Client: What is the target?

Consultant: A DUF3848 domain-containing protein from Agathobacter rectalis, possibly just one domain of it. The site is a helical surface mixing charged and hydrophobic side chains.

Client: The target sequence is: MDENVIEIKKQVRKVIELLEQRIILEPNRPILKTLYDRYMKAEEIISSNEDISKIMISGGCRAYLDAFSDYMNPLLGEMDKAEKMLSNLKK

The starting antibody Fv, numbered sequentially along each chain, is: VH: EVQLVESGGGLVKPGGSLKLSCAASGFSISDYDMSWVRQTPEKRLEWVATISEDGSETYYPDSVKGRFTISRDNAKNSLYLQMSSLRSEDTAMYYCARKNPGGFFGRQFRYWGQGTSVTVSS VL: EIVLTQSPALMAASPGEKVTITCSVSLSISPSSLFWYQQKSETSPKPWIYGASLLASGVPVRFSGSGSGTSYSLTISSMEAEDAATYYCQQVYTDDPTFGGGTKLEIK

A model of the two together, with the target as the first chain:
Amino acid sequence: MDENVIEIKKQVRKVIELLEQRIILEPNRPILKTLYDRYMKAEEIISSNEDISKIMISGGCRAYLDAFSDYMNPLLGEMDKAEKMLSNLKK
Amino acid sequence: EVQLVESGGGLVKPGGSLKLSCAASGFSISDYDMSWVRQTPEKRLEWVATISEDGSETYYPDSVKGRFTISRDNAKNSLYLQMSSLRSEDTAMYYCARKNPGGFFGRQFRYWGQGTSVTVSS
Amino acid sequence: EIVLTQSPALMAASPGEKVTITCSVSLSISPSSLFWYQQKSETSPKPWIYGASLLASGVPVRFSGSGSGTSYSLTISSMEAEDAATYYCQQVYTDDPTFGGGTKLEIK
């Protein structure tokens, strides 16, 4: 098993859990559901060994900051880690 | 595409045994918690068993605990339900189901097969 | 065991009517642990609503869900023929998930 694939799967699932917690608190914020759907799709792509170029999580941090101002929120940090891991796998 | 195909159902007498199989395709079952859910002739839905993605934990309702055993064979991408000491109230359509990762939202039965029928009758 | 009681067990609605189906839970649960499924004849159930109010992928926006504590509902703002189905609520608040008895919705 590729260690980098194992690590990005863990990071994507961590972001999914944080997005759930935020959606439970703010169920009427469409951007949170959009991000959640993207990360759920990313998890399926990784777990099915599909082409990782199909993963569409890039730009999520920017989309979050367009909608929210809590730039110290742990969710933003964990999304940033996931996006960086994906960028490194695509090199 | 995700597909779950159940098999092994049939007619069996009370007290008998039966083993159900579920063949998965389009994903690896090793990455997900898997479950069996049944639907009675009265159309009630009942959860029957769950096995964790690594196989280390299994869960059952009291109605089947001690009589049913869920297992998985990740190399064959297959899930099983061994049923013993069958009773008339176990008569149902048995569905294989996949859960998603995550917290509470991941506890939803996200994908279901088409079911295999089990009839327990004298 | 957490018991979910759905009401009504059977109902019919004409095209365009508002439909409300209820799910009463025997003890207070978090909305995050309340789900709805749609089942049509001779098919398996499909995820429909999760977390009490969030629509599953592909579910028409005429559907909505709401509720808290012991009282939850699924609403169709304007009935369509394709909405005829049986709807089930489910709780996952405990490790022992349970379902409501179902509401069969028919088109008039």

How are swaps assessed?

Consultant: Computation, rather than measurement, supplies every structure and every verdict on whether binding rises, falls or holds. Each variant is compared with the current lead, initially the starting design.

Client: What about VH G26V with VL S32L? The glycine grazes target S48, and the serine rests against target I24.

Consultant: The variant is predicted to bind worse. Valine packs on S48 and leucine on I24, but VH F105 loses I24, perhaps crowded out by the leucine.

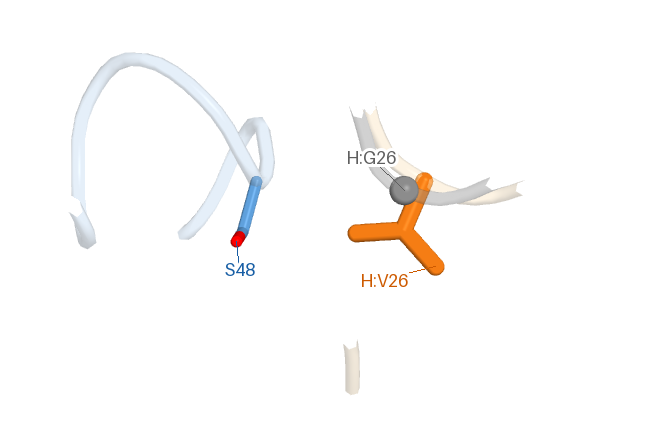
VH G26V beside target S48, with old in gray, new in orange and target residues in blue. These views use one predicted model apiece and draw its polar contacts as dashes; a bond that most other predictions lack is treated as absent in the text.

Client: And VH G26L/G106N? These glycines only brush target S48 and E20, respectively.

Consultant: The predicted effect is strongly negative, with no reliable binding arrangement. Such light contacts don't explain it, though the loops may need glycine's flexibility.

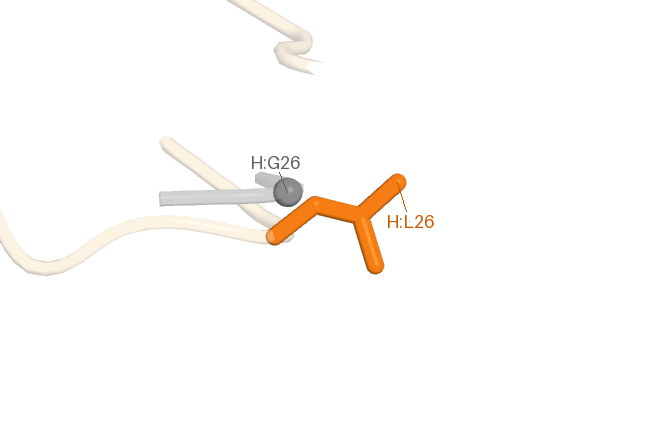
Close-up of VH G26L.

Client: VH Y111 hydrogen-bonds to target E44, and VL S53 skims target P27. What does VH Y111N with VL S53N do?

Consultant: It is predicted to diminish binding. VL N53 still skims P27, but VH N111 has no lasting contact, probably being too short. VH R110 gains a salt bridge to target E43, while VH N100 loses target M40 and VH F105 loses target I23.

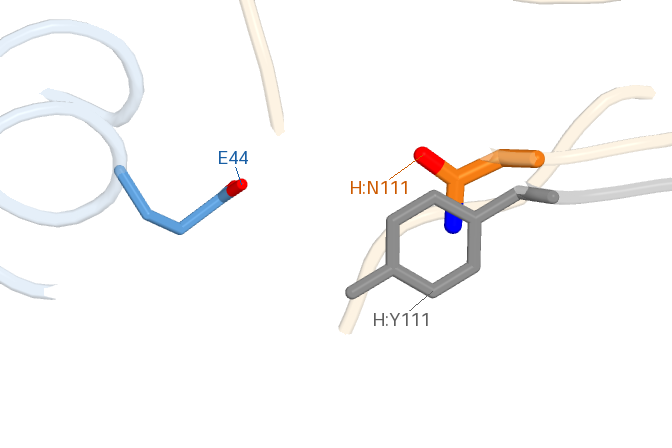
VH Y111N with target E44.

Client: How about VH N100G with VL D95T? The asparagine lies against target M40; the aspartate has no regular target partner.

Consultant: The pair is predicted to be neutral. Neither new residue holds a contact, so asparagine's packing on M40 seems dispensable.

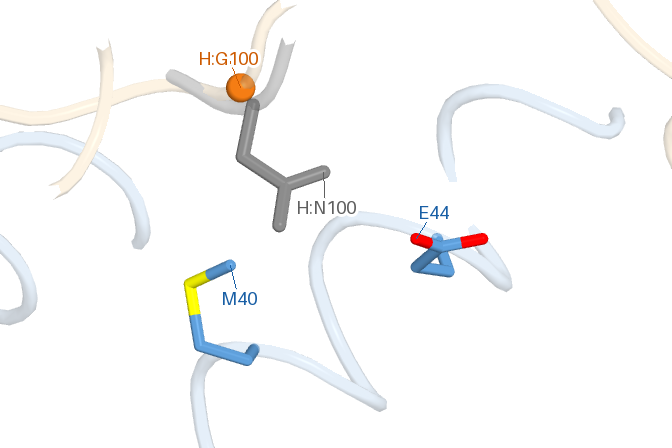
VH N100G with target M40 and E44.

Client: In CDR-H1, VH D31 forms a salt bridge with target K9, a backbone hydrogen bond with R13 and packing with S47. VH Y32 hydrogen-bonds to target E43 and packs on E43 and S47. What about D31L/Y32D?

Consultant: This variant is predicted to bind far more weakly, and its placement is uncertain. Plausibly, leucine forfeits the attraction to K9 while the new aspartate repels E43, but their shares can't be separated.

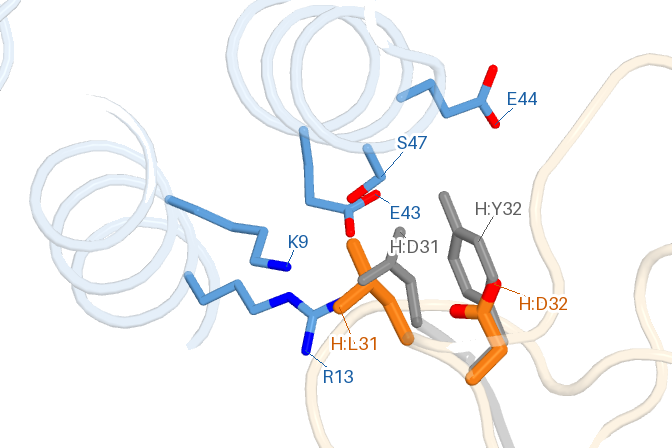
VH D31L/Y32D with target K9, R13, E43, E44 and S47.

Client: And VH P101L/F105S, in CDR-H3? The proline sits against target R13 and E43, the phenylalanine against target E20, I23, I24 and Y36.

Consultant: They are predicted to be highly deleterious, leaving no trustworthy complex. Serine likely cannot cover the hydrophobic patch under the ring, and losing proline may loosen the loop.

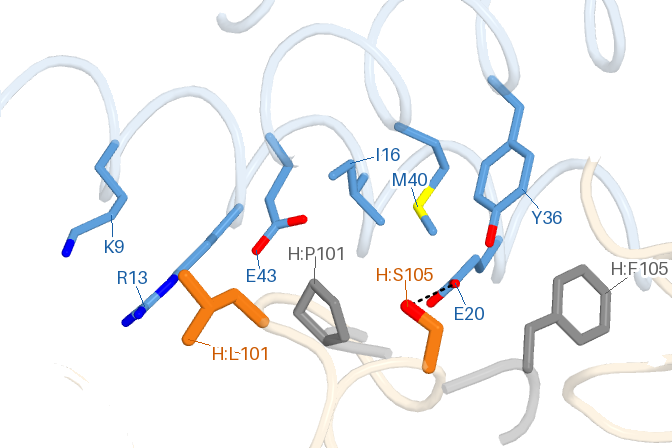
VH P101L/F105S with target residues including R13, E20, Y36 and E43.

Client: What of VH S28Y/G103Y? The serine grazes target S47, and the glycine's backbone hydrogen-bonds to target E20.

Consultant: Predicted binding stays about the same. Y28 merely brushes target S47 and N49. Y103 keeps the backbone bond and packs on target E17, while VH F104 gains packing on target E20 and I24. There is apparently room for a ring, without clear benefit.

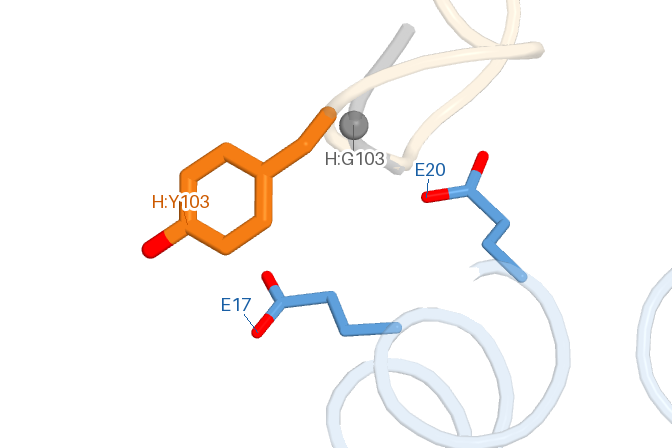
VH G103Y with target E17 and E20.

Client: VH R98 forms a salt bridge with target E44, and VL S32 meets target I24. What happens with VH R98I and VL S32L?

Consultant: They are predicted to bind much worse, with no dependable pose. Isoleucine cannot pair with E44, which may contribute, but S32L also appears in an earlier unfavorable variant.

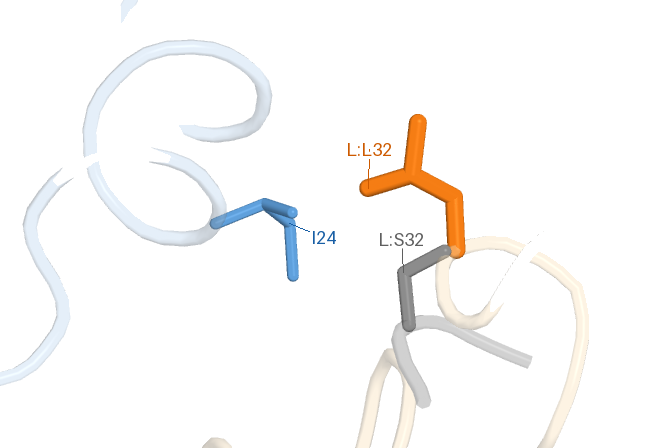
VL S32L with target I24.

Client: And VH E53Y/G106F? The CDR-H2 glutamate has a salt bridge to target R13; the glycine hardly reaches target E20.

Consultant: The pair is predicted to diminish binding sharply, and no convincing complex emerges. The lost charge pairing could matter, as could a side chain at 106 straining the loop.

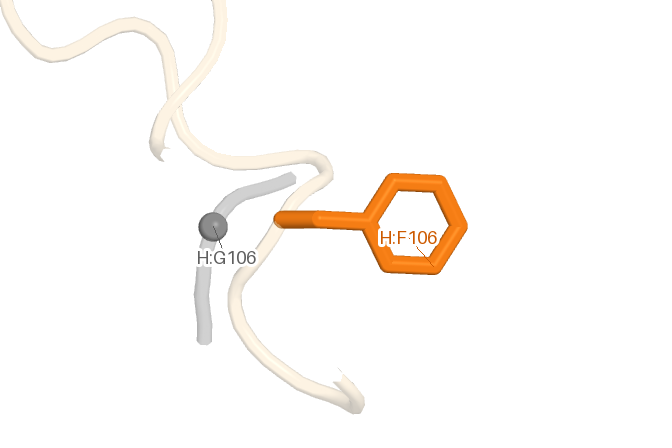
Close-up of VH G106F.

Client: What about VH G103S/F104I? Both old residues hydrogen-bond to target E20 through their backbones.

Consultant: This variant is predicted to bind more tightly and becomes the current lead. Both backbone bonds survive. Serine adds a backbone bond to target E17 and a side-chain bond to E20, while isoleucine packs on target I24. A small hydroxyl likely suits the glutamates, and a branched hydrocarbon the greasy surface, though neither swap is isolated.

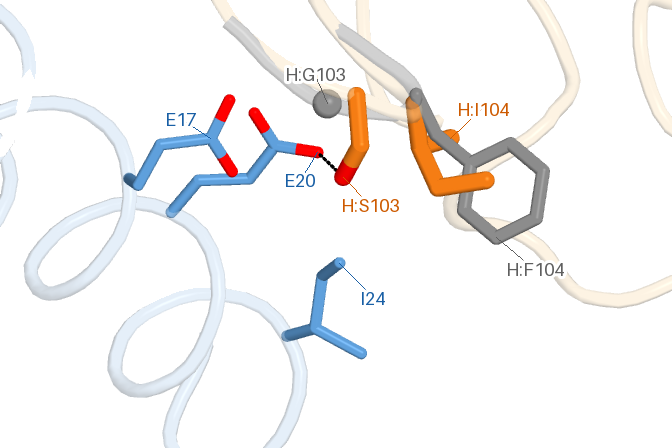
VH G103S/F104I with target E17, E20 and I24.

Client: On that lead, how does VH N100G/R110K fare? The asparagine contacts target M40, and the arginine only just reaches target E44.

Consultant: It is predicted to boost binding, so both swaps join the current lead. Glycine holds no contact, but lysine forms a salt bridge with E44, and VH R98 regains its own. VH I104 picks up target Q21, while VH F105 loses target I24. The charge pairing is a plausible cause, although glycine may help the loop settle.

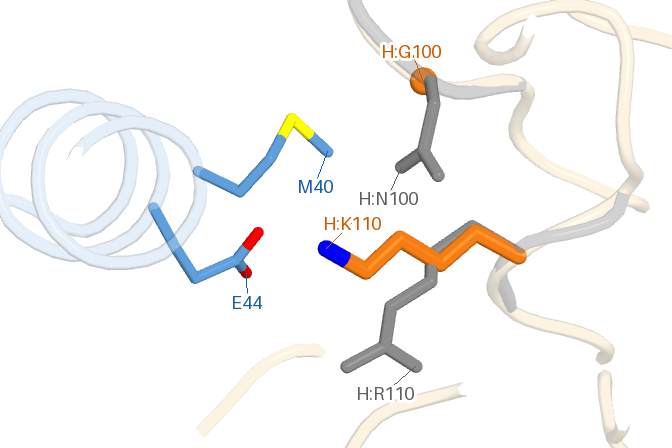
VH N100G/R110K with target M40 and E44.

Client: Now VH G26 has a backbone hydrogen bond to target S48, and VH R98 pairs with target E44. What about G26R/R98N?

Consultant: The predicted effect is neutral, so the current lead stands. R26 keeps the backbone bond, and N98 loses the salt bridge. VH F27 gains packing on S48, and VH S28 and D31 gain hydrogen bonds to target S47. These may compensate, or VH K110 may suffice for E44.

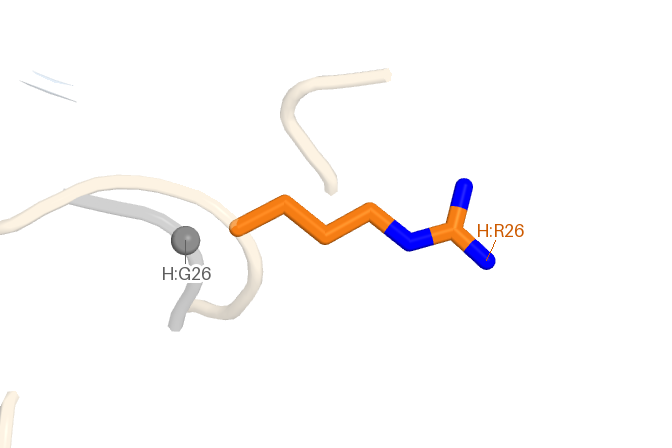
Close-up of VH G26R.

Client: And VH Y32E with VL S32V? The tyrosine packs on and hydrogen-bonds to target E43 and S47; the serine touches target I24.

Consultant: The predicted effect is negative. Valine still meets I24, but glutamate pairs with target R13, which loses its bonds to VH D31 and E53. VH R98 switches from target E44 to E43, close to the like-charged R13. One new salt bridge seems to come at the expense of a network.

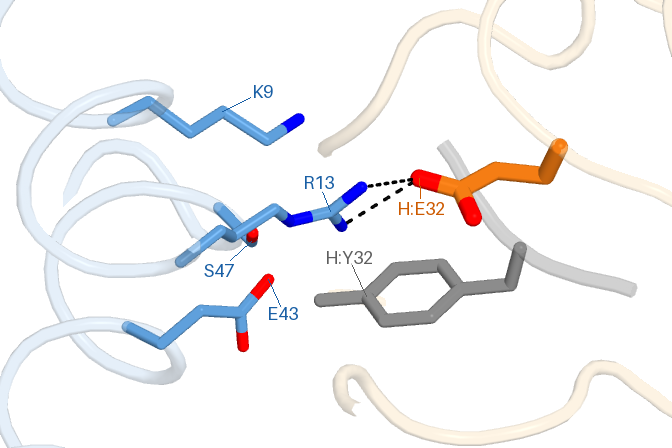
VH Y32E with target K9, R13, E43 and S47.

Client: What about VH S103F/F105Y? In the current lead, the serine bonds to target E17 by side chain and backbone, and to E20 by backbone. The phenylalanine has a backbone bond to E20 and packs on target E20, I23 and Y36.

Consultant: These are predicted to bind worse. Tyrosine keeps all those contacts, whereas F103 retains the E20 bond but trades its E17 bonds for packing. That trade is the likelier cause, though tyrosine's hydroxyl may also cost something.

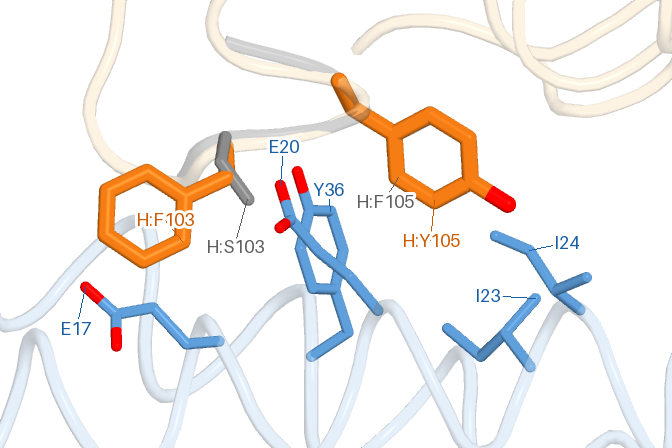
VH S103F/F105Y with target E17, E20, I23, I24 and Y36.

Client: And VH Y32H with VL S32I, where tyrosine holds target E43 and S47 and serine touches target I24?

Consultant: The variant is predicted to bind far worse. Isoleucine packs on I24, but histidine only grazes target R13. VH D31 and E53 lose their bonds to R13, and VH G26 its bond to target S48. Extra packing by VH P101 and F105 doesn't make up for it, suggesting that tyrosine steadies the surrounding network.

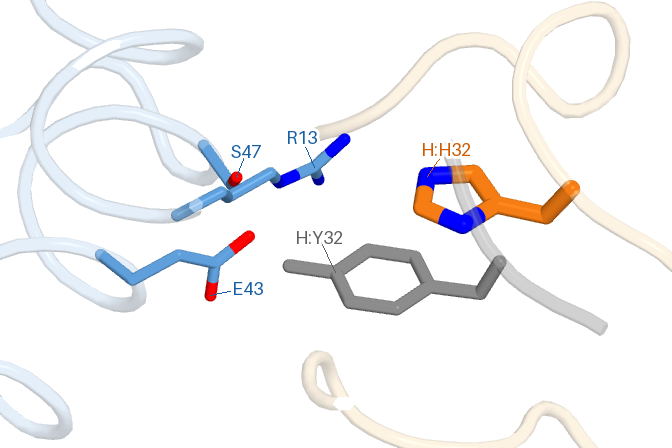
VH Y32H with target R13, E43 and S47.

Client: Which design comes out best?

Consultant: The one carrying VH N100G/G103S/F104I/R110K, predicted to bind far better than the start, with a confidently modelled interface: VH: EVQLVESGGGLVKPGGSLKLSCAASGFSISDYDMSWVRQTPEKRLEWVATISEDGSETYYPDSVKGRFTISRDNAKNSLYLQMSSLRSEDTAMYYCARKGPGSIFGRQFKYWGQGTSVTVSS VL: EIVLTQSPALMAASPGEKVTITCSVSLSISPSSLFWYQQKSETSPKPWIYGASLLASGVPVRFSGSGSGTSYSLTISSMEAEDAATYYCQQVYTDDPTFGGGTKLEIK

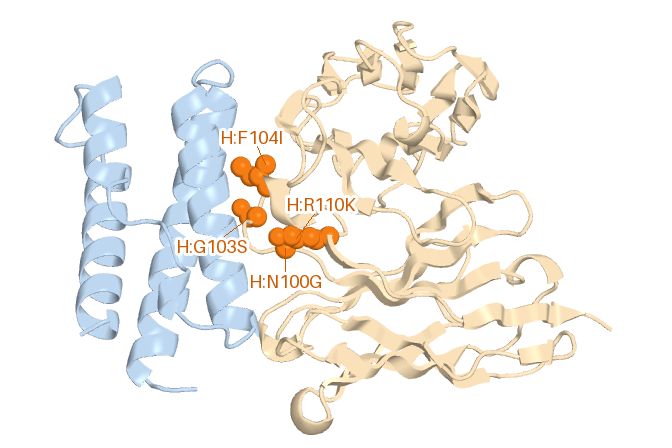
The final complex, with the target pale blue, the binder pale orange and the changed side chains as orange spheres.

Client: So what does this target want from a binder?

Consultant: The predictions favor matched charges: acidic VH D31 and E53 for target K9 and R13, and basic VH K110 for target E44, supported by VH Y111 and the apparently replaceable VH R98. They favor tyrosine at VH 32 against target E43 and S47, and proline at VH 101 against target R13, M40 and E43.

The backbone of VH 103 to 105 grips target E20. The preferred side chains there are a small hydroxyl at 103 for target E17, a branched hydrophobe at 104 for I24, and an aromatic ring at 105 for I23 and Y36. VL Y50 also packs on target Y36.

Avoid replacing VH Y32 or G106, stripping the acidic partners, shrinking VH F105 or Y111, or putting larger hydrophobes at VH 26 or VL 32. All these swaps come in pairs, so each individual preference remains an inference.